Client: My binder covers a strand edge and neighboring helices on a Bacillota transcriptional regulator of fatty acid biosynthesis.

The target is: MDRLELGIPELRERIKQMAEEARNKLQAIASTDVIGELIDLEVGKSGISIMTVTADMVLEKTQVARAHYIFAQANSLALAVVDAPAAVTGVANIKYKVPVRVGEKLVAKAEVVRKRGNKYFIWVKTRNDVEEVFRAKFIMVSLEHEGR

The starting minibinder, 94 residues long, is: SNNDDNVIVVVVSLVMDKKGNLTTTITYIVEDKNLHLLTKKMEKKIEKKVEKLIPKLLDEKKEMDDDDGGIWLGNYFVEIDGVNVIVLMILTFQ

Predicted structure:
């Protein structure tokens, strides 16, 4: 039996969304665009953002939020926390803990837990009003040179 | 220097089984305007770069001190022959 769900429409959609996000980051040097509303930001240390799940973010049949929106809130917040004019997401470990549905308000909290050279290790935890729904651990890489 | 519009996205799916065997699948995502950049020669160069990036991802995973599972994602930027190649790695454990 297939032990990996490669080629499944859901995986293919995730790949397209990750590719678009990566391409946008290459084009948006020094971008600090946070998905949702930025509530608090201490650059180099921590950040908090809130995102309300809208109908266009959910799968029609299940009303469950598409995973990439939850990832995008966390990823954009983590990038905003990096103390550098430009940064990219390097490595991430992510875990989707519970399904998220339309109307839920998601609070993401990012903390820099370690800095080594141009690498920022940033943990993000995302909660609804009941429980943690997602967590990510990022290595963000600051870019020292913006020239072409 | 390269042309910022010349982009190829490479998605690498990696599955590690319990015996430590790694299964690799490579998928290309390229906008229509850039399809001409994805030649057989370019694919071969990309594959060689991917081979070197896999151990880099595994080394960086060790730096993160993560012991609770989850899905691992790597994001690497490589320039090959003036083309921006974005390598997205997805690593899962069976």
């Amino acid at each position: 039996m297939d032990r990996l769900e490669l080629g499944i429409p859901e995986l293919r959609e995730r790949i397209k969304q990750m590719a678009e996000e990566a391409r946008n980051k290459l084009q948006a040097i020094a971008s600090t665009d946070v998905i949702g509303e930025l509530i608090d930001l201490e650059v180099g240390k921590s950040g908090i953002s809130i995102m309300t799940v809208t109908a266009d973010m959910v799968l029609e049949k299940t009303q469950v939020a598409r995973a990439h929106y939850i990832f995008a809130q966390a990823n954009s917040l983590a990038l905003a926390v990096v103390d550098a004019p430009a940064a990219v997401t390097g490595v991430a470990n992510i875990k989707y803990k519970v399904p998220v549905r339309v109307g839920e308000k998601l609070v993401a909290k990012a903390e820099v837990v370690r800095k080594r050279g141009n690498k920022y290790f940033i943990w993000v935890k995302t909660r609804n009003d009941v429980e943690e729904v997602f967590r990510a651990k990022f290595i963000m890489v600051s870019l020292e040179h913006e020239g072409r | 220097s390269n042309n910022d519009d010349n982009v190829i996205v490479v998605v690498v799916s990696l599955v590690m089984d319990k015996k430590g065997n790694l299964t690799t699948t490579i998928t290309y995502i390229v906008e229509d305007k850039n399809l001409h950049l994805l030649t057989k020669k370019m694919e071969k160069k990309i594959e060689k770069k991917v081979e070197k990036l896999i151990p880099k991802l595994l080394d960086e995973k060790k730096e993160m001190d993560d012991d609770d599972g989850g899905i691992w994602l790597g994001n690497y930027f490589v320039e090959i022959d003036g083309v921006n190649v974005i390598v997205l790695m997805i690593l899962t454990f069976q």

How do they meet?

Consultant: The binder's third strand pairs with target G90, A92 and I94, while its sheet covers target I15, M18 and A22. An acidic stretch faces target K95, K119, R135 and K137. All structures and outcomes here are predictions, with no affinity measurements behind them.

Client: The first trial is T25→P + E43→L. Binder T25, in a loop, touches target L6; helical E43 has no steady contact.

Consultant: Computed binding goes up, making this the current lead. Neither new residue holds a target contact, and binder E60 loses its salt bridge to target K119, so the interface doesn't explain the gain.

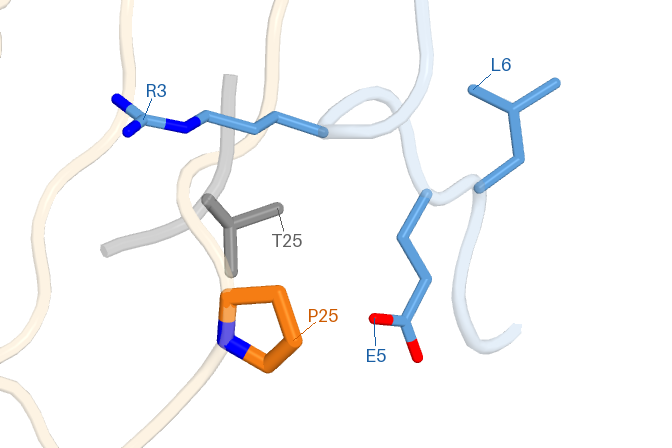
T25→P near target R3, E5 and L6, with the old side chain gray, the new one orange and target residues blue. Only one of the repeated predictions is pictured each time, with dashes for its possible hydrogen bonds; the text goes by what most predictions agree on, which may be fewer bonds.

Client: What about T27→I + E31→G + N75→L? Binder T27 has no steady partner, E31 forms a salt bridge with target R23, and third-strand N75 hydrogen-bonds to the backbone of target T89 and G90.

Consultant: Predicted binding is weaker. Binder I27 grazes target M1 and L4, and L75 keeps the G90 bond while resting against T89. Glycine gives up the salt bridge, one plausible cost.

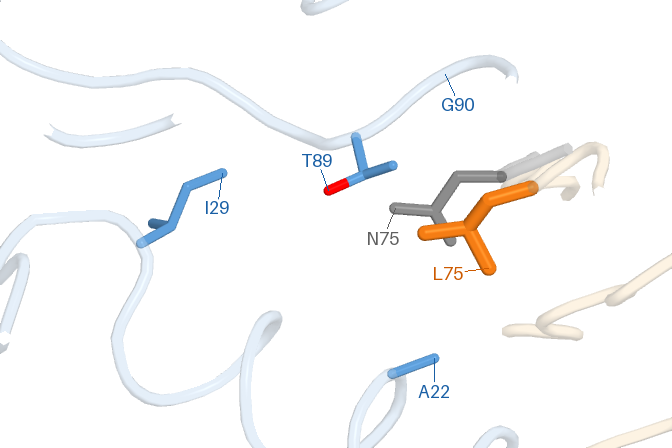
N75→L with target A22, I29, T89 and G90.

Client: And T27→I + K49→E + M64→I? Of these, only the binder's loop residue M64 engages the target, at V91, K137, F138 and I139.

Consultant: Computed binding goes down sharply. The binder shifts, I64 meets target F121, K137 and I139, and binder E63 loses its salt bridge to target K119. That rearrangement may matter, but no single replacement can be blamed.

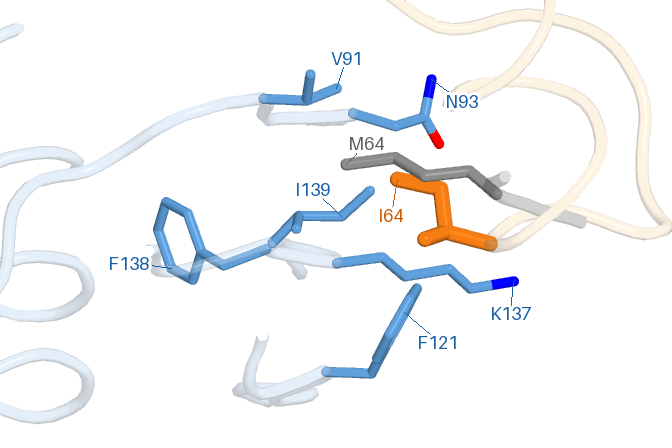
M64→I with target V91, N93, F121, K137, F138 and I139.

Client: Next is S13→P + N75→L + F93→E. Binder strand residues S13 and F93 lack steady contacts; N75 bonds to the target's strand edge.

Consultant: The predicted effect is negative. Binder P13 reaches target M18 and L75 meets target I29 and T89, but the binder moves and loses the salt bridge to R23. Proline lacks a backbone NH and may disturb the binder's sheet.

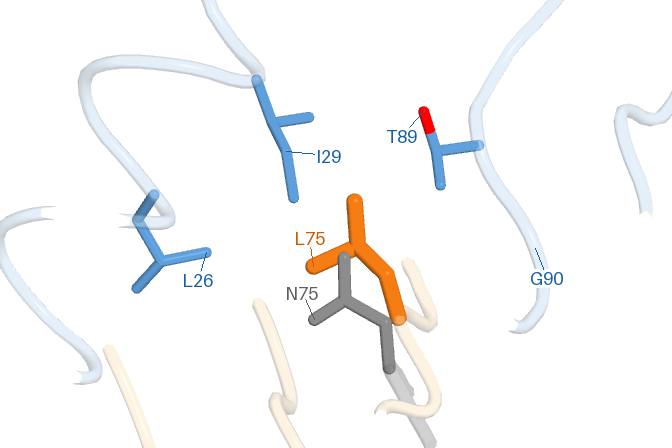
N75→L beside target L26, I29, T89 and G90.

Client: How about E47→K + E60→N + L73→Y? Binder E47 has no steady partner, helical E60 touches target V91, and L73 contacts target F71 and pairs with A92.

Consultant: This is predicted to bind more weakly. Binder K47 brushes target D2, and N60 adds target I139 and a hydrogen bond to K119. Binder Y73 keeps the pairing but trades target F71 for I94, perhaps because its larger, polar ring fits less well.

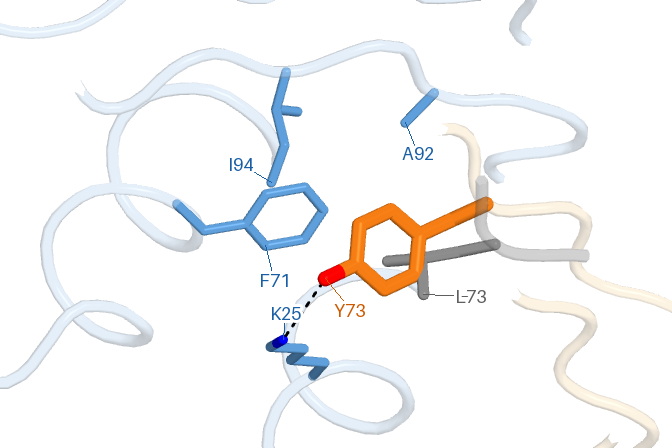
L73→Y with target K25, F71, A92 and I94.

Client: Suppose we take M64→I + N75→L alone, changing the binder's contact with target V91 and K137 through I139, and its side-chain bond to T89?

Consultant: Predicted binding is essentially unchanged, so the current lead stays. In a shifted fit, binder I64 keeps only target K137 and I139, while L75 gains target I29. Gains and losses may cancel.

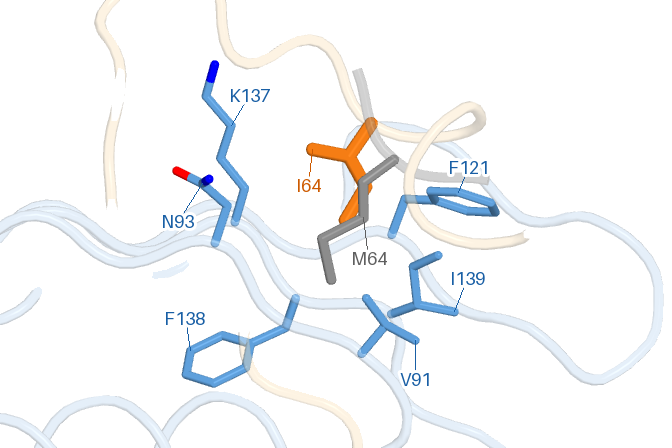
M64→I among target V91, N93, F121, K137, F138 and I139.

Client: Then E31→Q + E63→H + I86→K? Binder E31 and E63 form salt bridges with target R23 and K119, E63 also touches F121, and binder I86 lies against target L26.

Consultant: This is expected to reduce affinity greatly, and no reliable placement emerges. Removing acids from basic partners while putting a charge on a hydrophobic patch is a plausible cause.

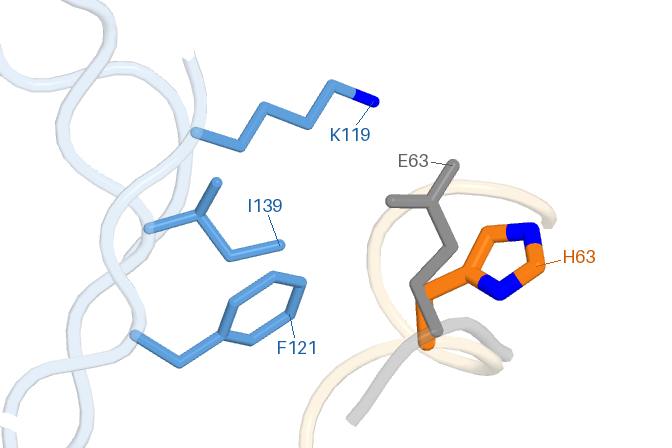
E63→H overlaid on the earlier complex, with target K119, F121 and I139.

Client: What of M64→S + D65→L + N75→P? Binder M64 sits against target V91 and I139, D65 forms a salt bridge with target R114, and N75 pairs with G90.

Consultant: Predicted binding is much weaker. The binder docks differently, with S64 and L65 disengaged and P75 against target A22. Proline cannot donate a backbone hydrogen bond, which probably compounds the loss of the loop's contacts.

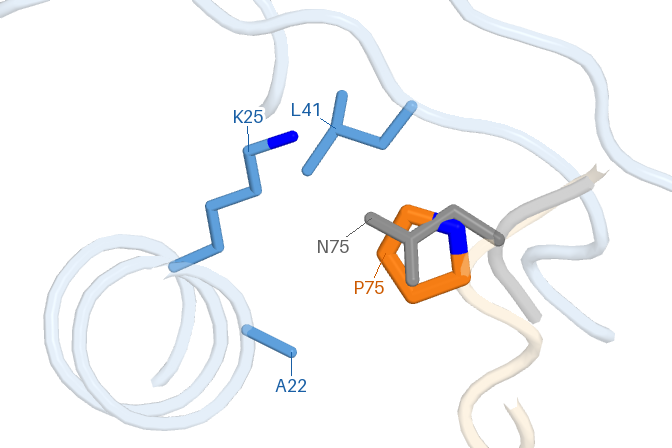
N75→P with target A22, K25 and L41, the old binder overlaid on the new placement.

Client: And D65→E + N75→L, at the binder's links to target R114 and to T89 and G90?

Consultant: The predicted effect is strongly negative. Binder E65 still reaches target R114, but L75 keeps only its backbone bond, and binder M64 leaves target V91. The longer acid may displace the loop, though these contacts hardly explain so large a drop.

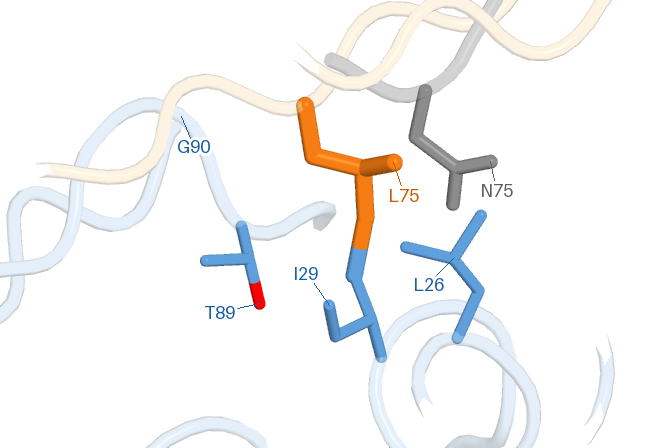
N75→L near target L26, I29, T89 and G90.

Client: Now L35→K + M64→I + N75→L. Binder L35, in a loop, has no steady partner; M64 and N75 still meet the target around I139 and T89.

Consultant: This is expected to enhance affinity and becomes the current lead. The binder shifts: I64 touches target K137 and I139, L75 touches target I29 and T89, and binder V9 and T27 gain target L26 and I15. Since M64→I + N75→L alone is neutral, L35→K appears to make the difference in this combination. It holds no target contact, so the effect is presumably indirect.

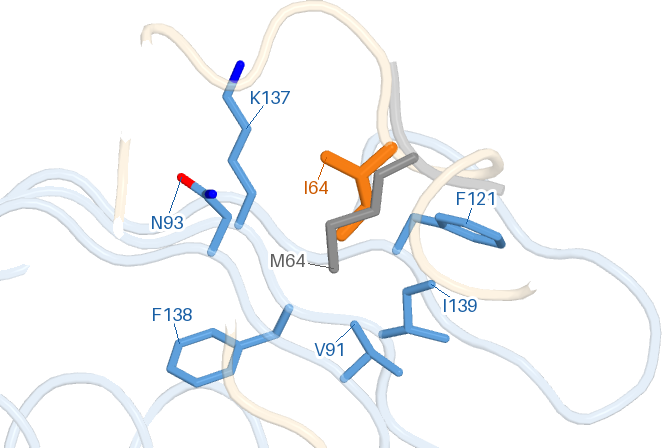
M64→I beside target V91, N93, F121, K137, F138 and I139.

Client: From there, E63→V + I64→D + I71→M? Binder E63 engages target R114, K119 and F121, I64 touches K137 and I139, and binder I71 pairs with target I94.

Consultant: Computed binding goes down steeply, leaving no trustworthy docking arrangement. Losing a salt bridge and charging a hydrophobic contact could both contribute; the methionine's role is unclear.

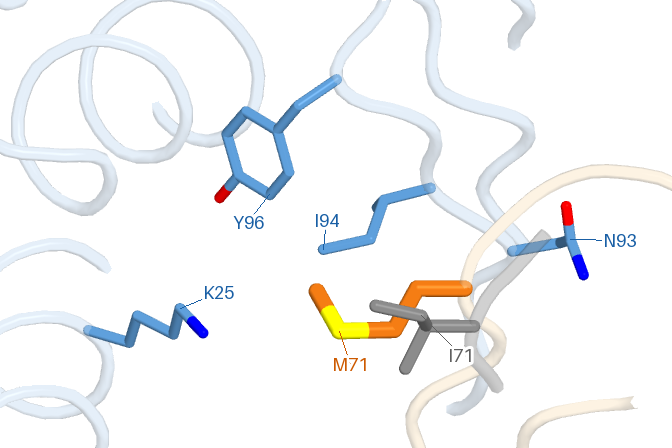
I71→M overlaid on the earlier complex, with target K25, N93, I94 and Y96.

Client: How does V9→N + D68→W fare? Binder V9 touches target L26, and loop residue D68 holds target K95 by a salt bridge and a backbone hydrogen bond.

Consultant: It is predicted to bind more weakly. Binder N9 still meets target L26, while W68 leaves K95 for R135, A136 and K137. The ring's contacts may not repay the lost charge pair, and asparagine is a poor chemical match for leucine.

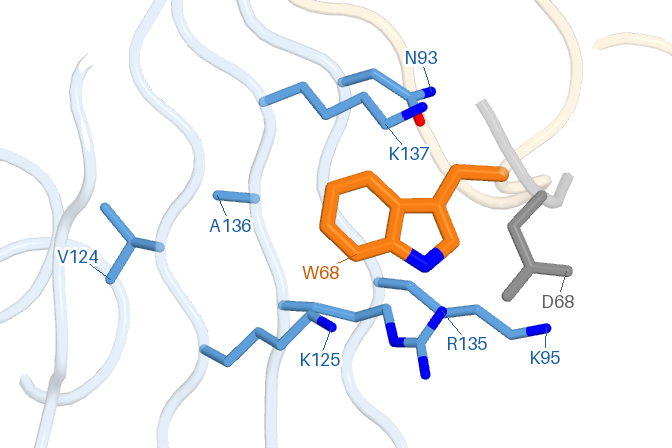
D68→W with target N93, K95, V124, K125, R135, A136 and K137.

Client: What about K56→N + E60→D + L73→I? Binder K56 has no steady contact, E60 touches target V91, and L73 meets target F71 and I94 while pairing with A92.

Consultant: Predicted binding is weaker. Binder D60 gains a salt bridge to target K119, but the complex shifts, I73 loses target F71, and binder T27 leaves target I15. Lost packing may outweigh the new charge pair.

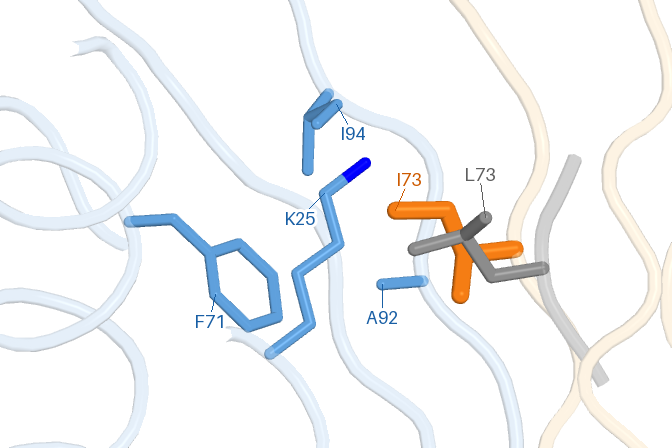
L73→I near target K25, F71, A92 and I94.

Client: And D67→Y + D68→Q? Binder D67 touches target N93 and has a backbone bond with R135; D68 holds target K95.

Consultant: Computed binding goes down a long way. The binder moves, and neither new residue keeps a steady contact. This basic patch probably favors an acidic loop.

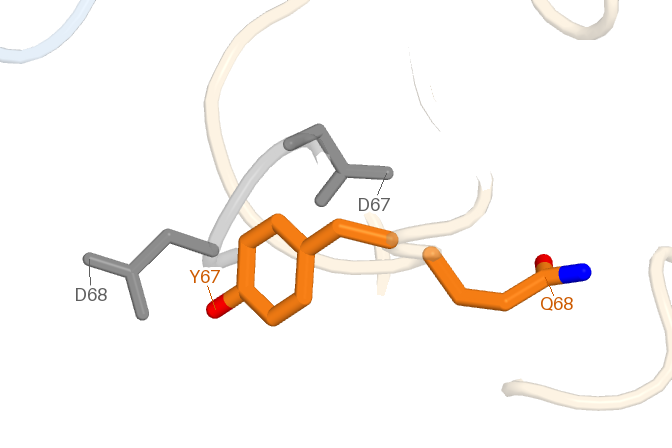
D67→Y + D68→Q, with the old binder overlaid on the new placement and no target residue close enough to draw.

Client: Consider E60→D + L73→I + L75→N. Binder E60 touches target V91, L73 meets F71 and I94, and L75 meets target I29 and T89.

Consultant: The predicted effect is about neutral, and the current lead stays. With the binder shifted, D60 only skims target V91 and I139, I73 contacts M18, F71 and I94, and N75 regains its bond to T89. Isoleucine can thus reach F71, and position 75 seems to accept polar or hydrophobic contact.

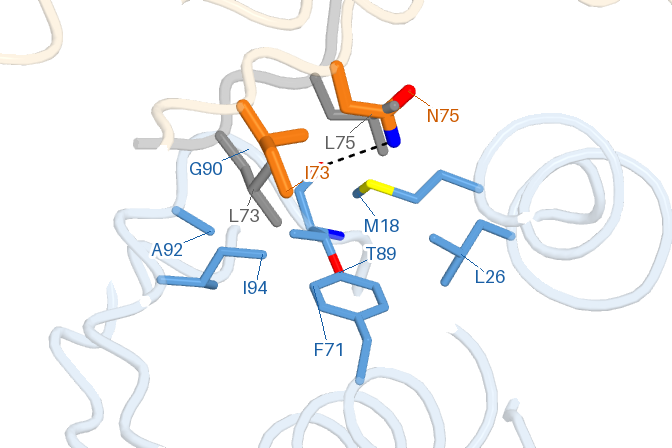
L73→I + L75→N with target M18, L26, F71, T89, G90, A92 and I94.

Client: Then I29→F + E60→K? The binder's second-strand I29 rests on target A19, and E60 on target V91.

Consultant: This is predicted to bind far more weakly. The binder shifts and F29 loses contact, while K60 still touches target V91 but sits near the like-charged K119. Repulsion and an ill-fitting ring are both plausible causes.

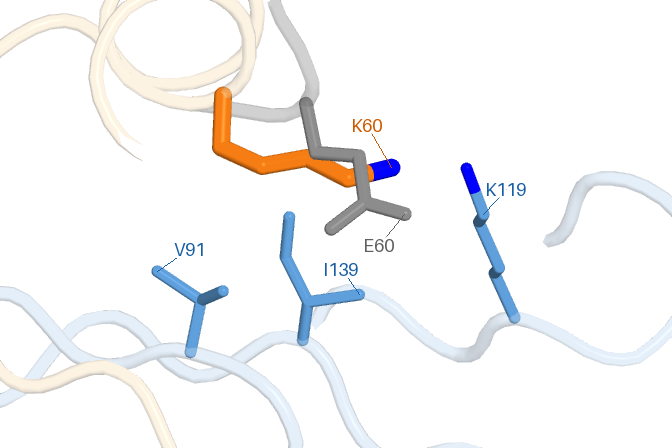
E60→K with target V91, K119 and I139.

Client: Which design comes out best, and what does this target want?

Consultant: The best carries T25→P + L35→K + E43→L + M64→I + N75→L. Its predicted binding is much stronger than the starting design's, with a confidently modelled interface.

Its sequence is: SNNDDNVIVVVVSLVMDKKGNLTTPITYIVEDKNKHLLTKKMLKKIEKKVEKLIPKLLDEKKEIDDDDGGIWLGLYFVEIDGVNVIVLMILTFQ

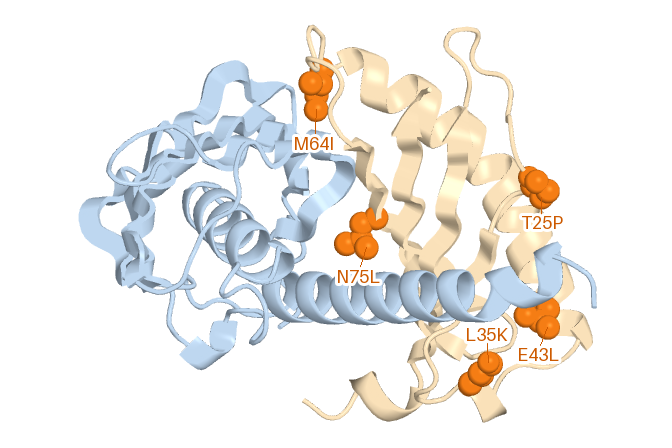
The final complex, with the target pale blue, the binder pale orange and side chains that differ from the start as orange spheres.

Consultant: The predictions favor an intact strand pairing binder 71, 73 and 75 with target I94, A92 and G90. They suggest an aliphatic residue at 73 against target F71, leucine or asparagine at 75, and W72 lying over target V91 and N93. Binder V9, V11, I29, I86, L88 and I90 cover the target's helical face with modest hydrophobic side chains, and methionine or isoleucine at 64 meets target I139.

Around that core, the predictions favor acids at binder 31, 63, 67 and 68, near target R23, K119, R135 and K95, and keeping aspartate at 65. They disfavor proline in the pairing strand, charges at 64 or 86, lysine at 60 and large rings at 29, 67, 68 or 73. These preferences are inferred from combined replacements, and residues outside the interface can matter too.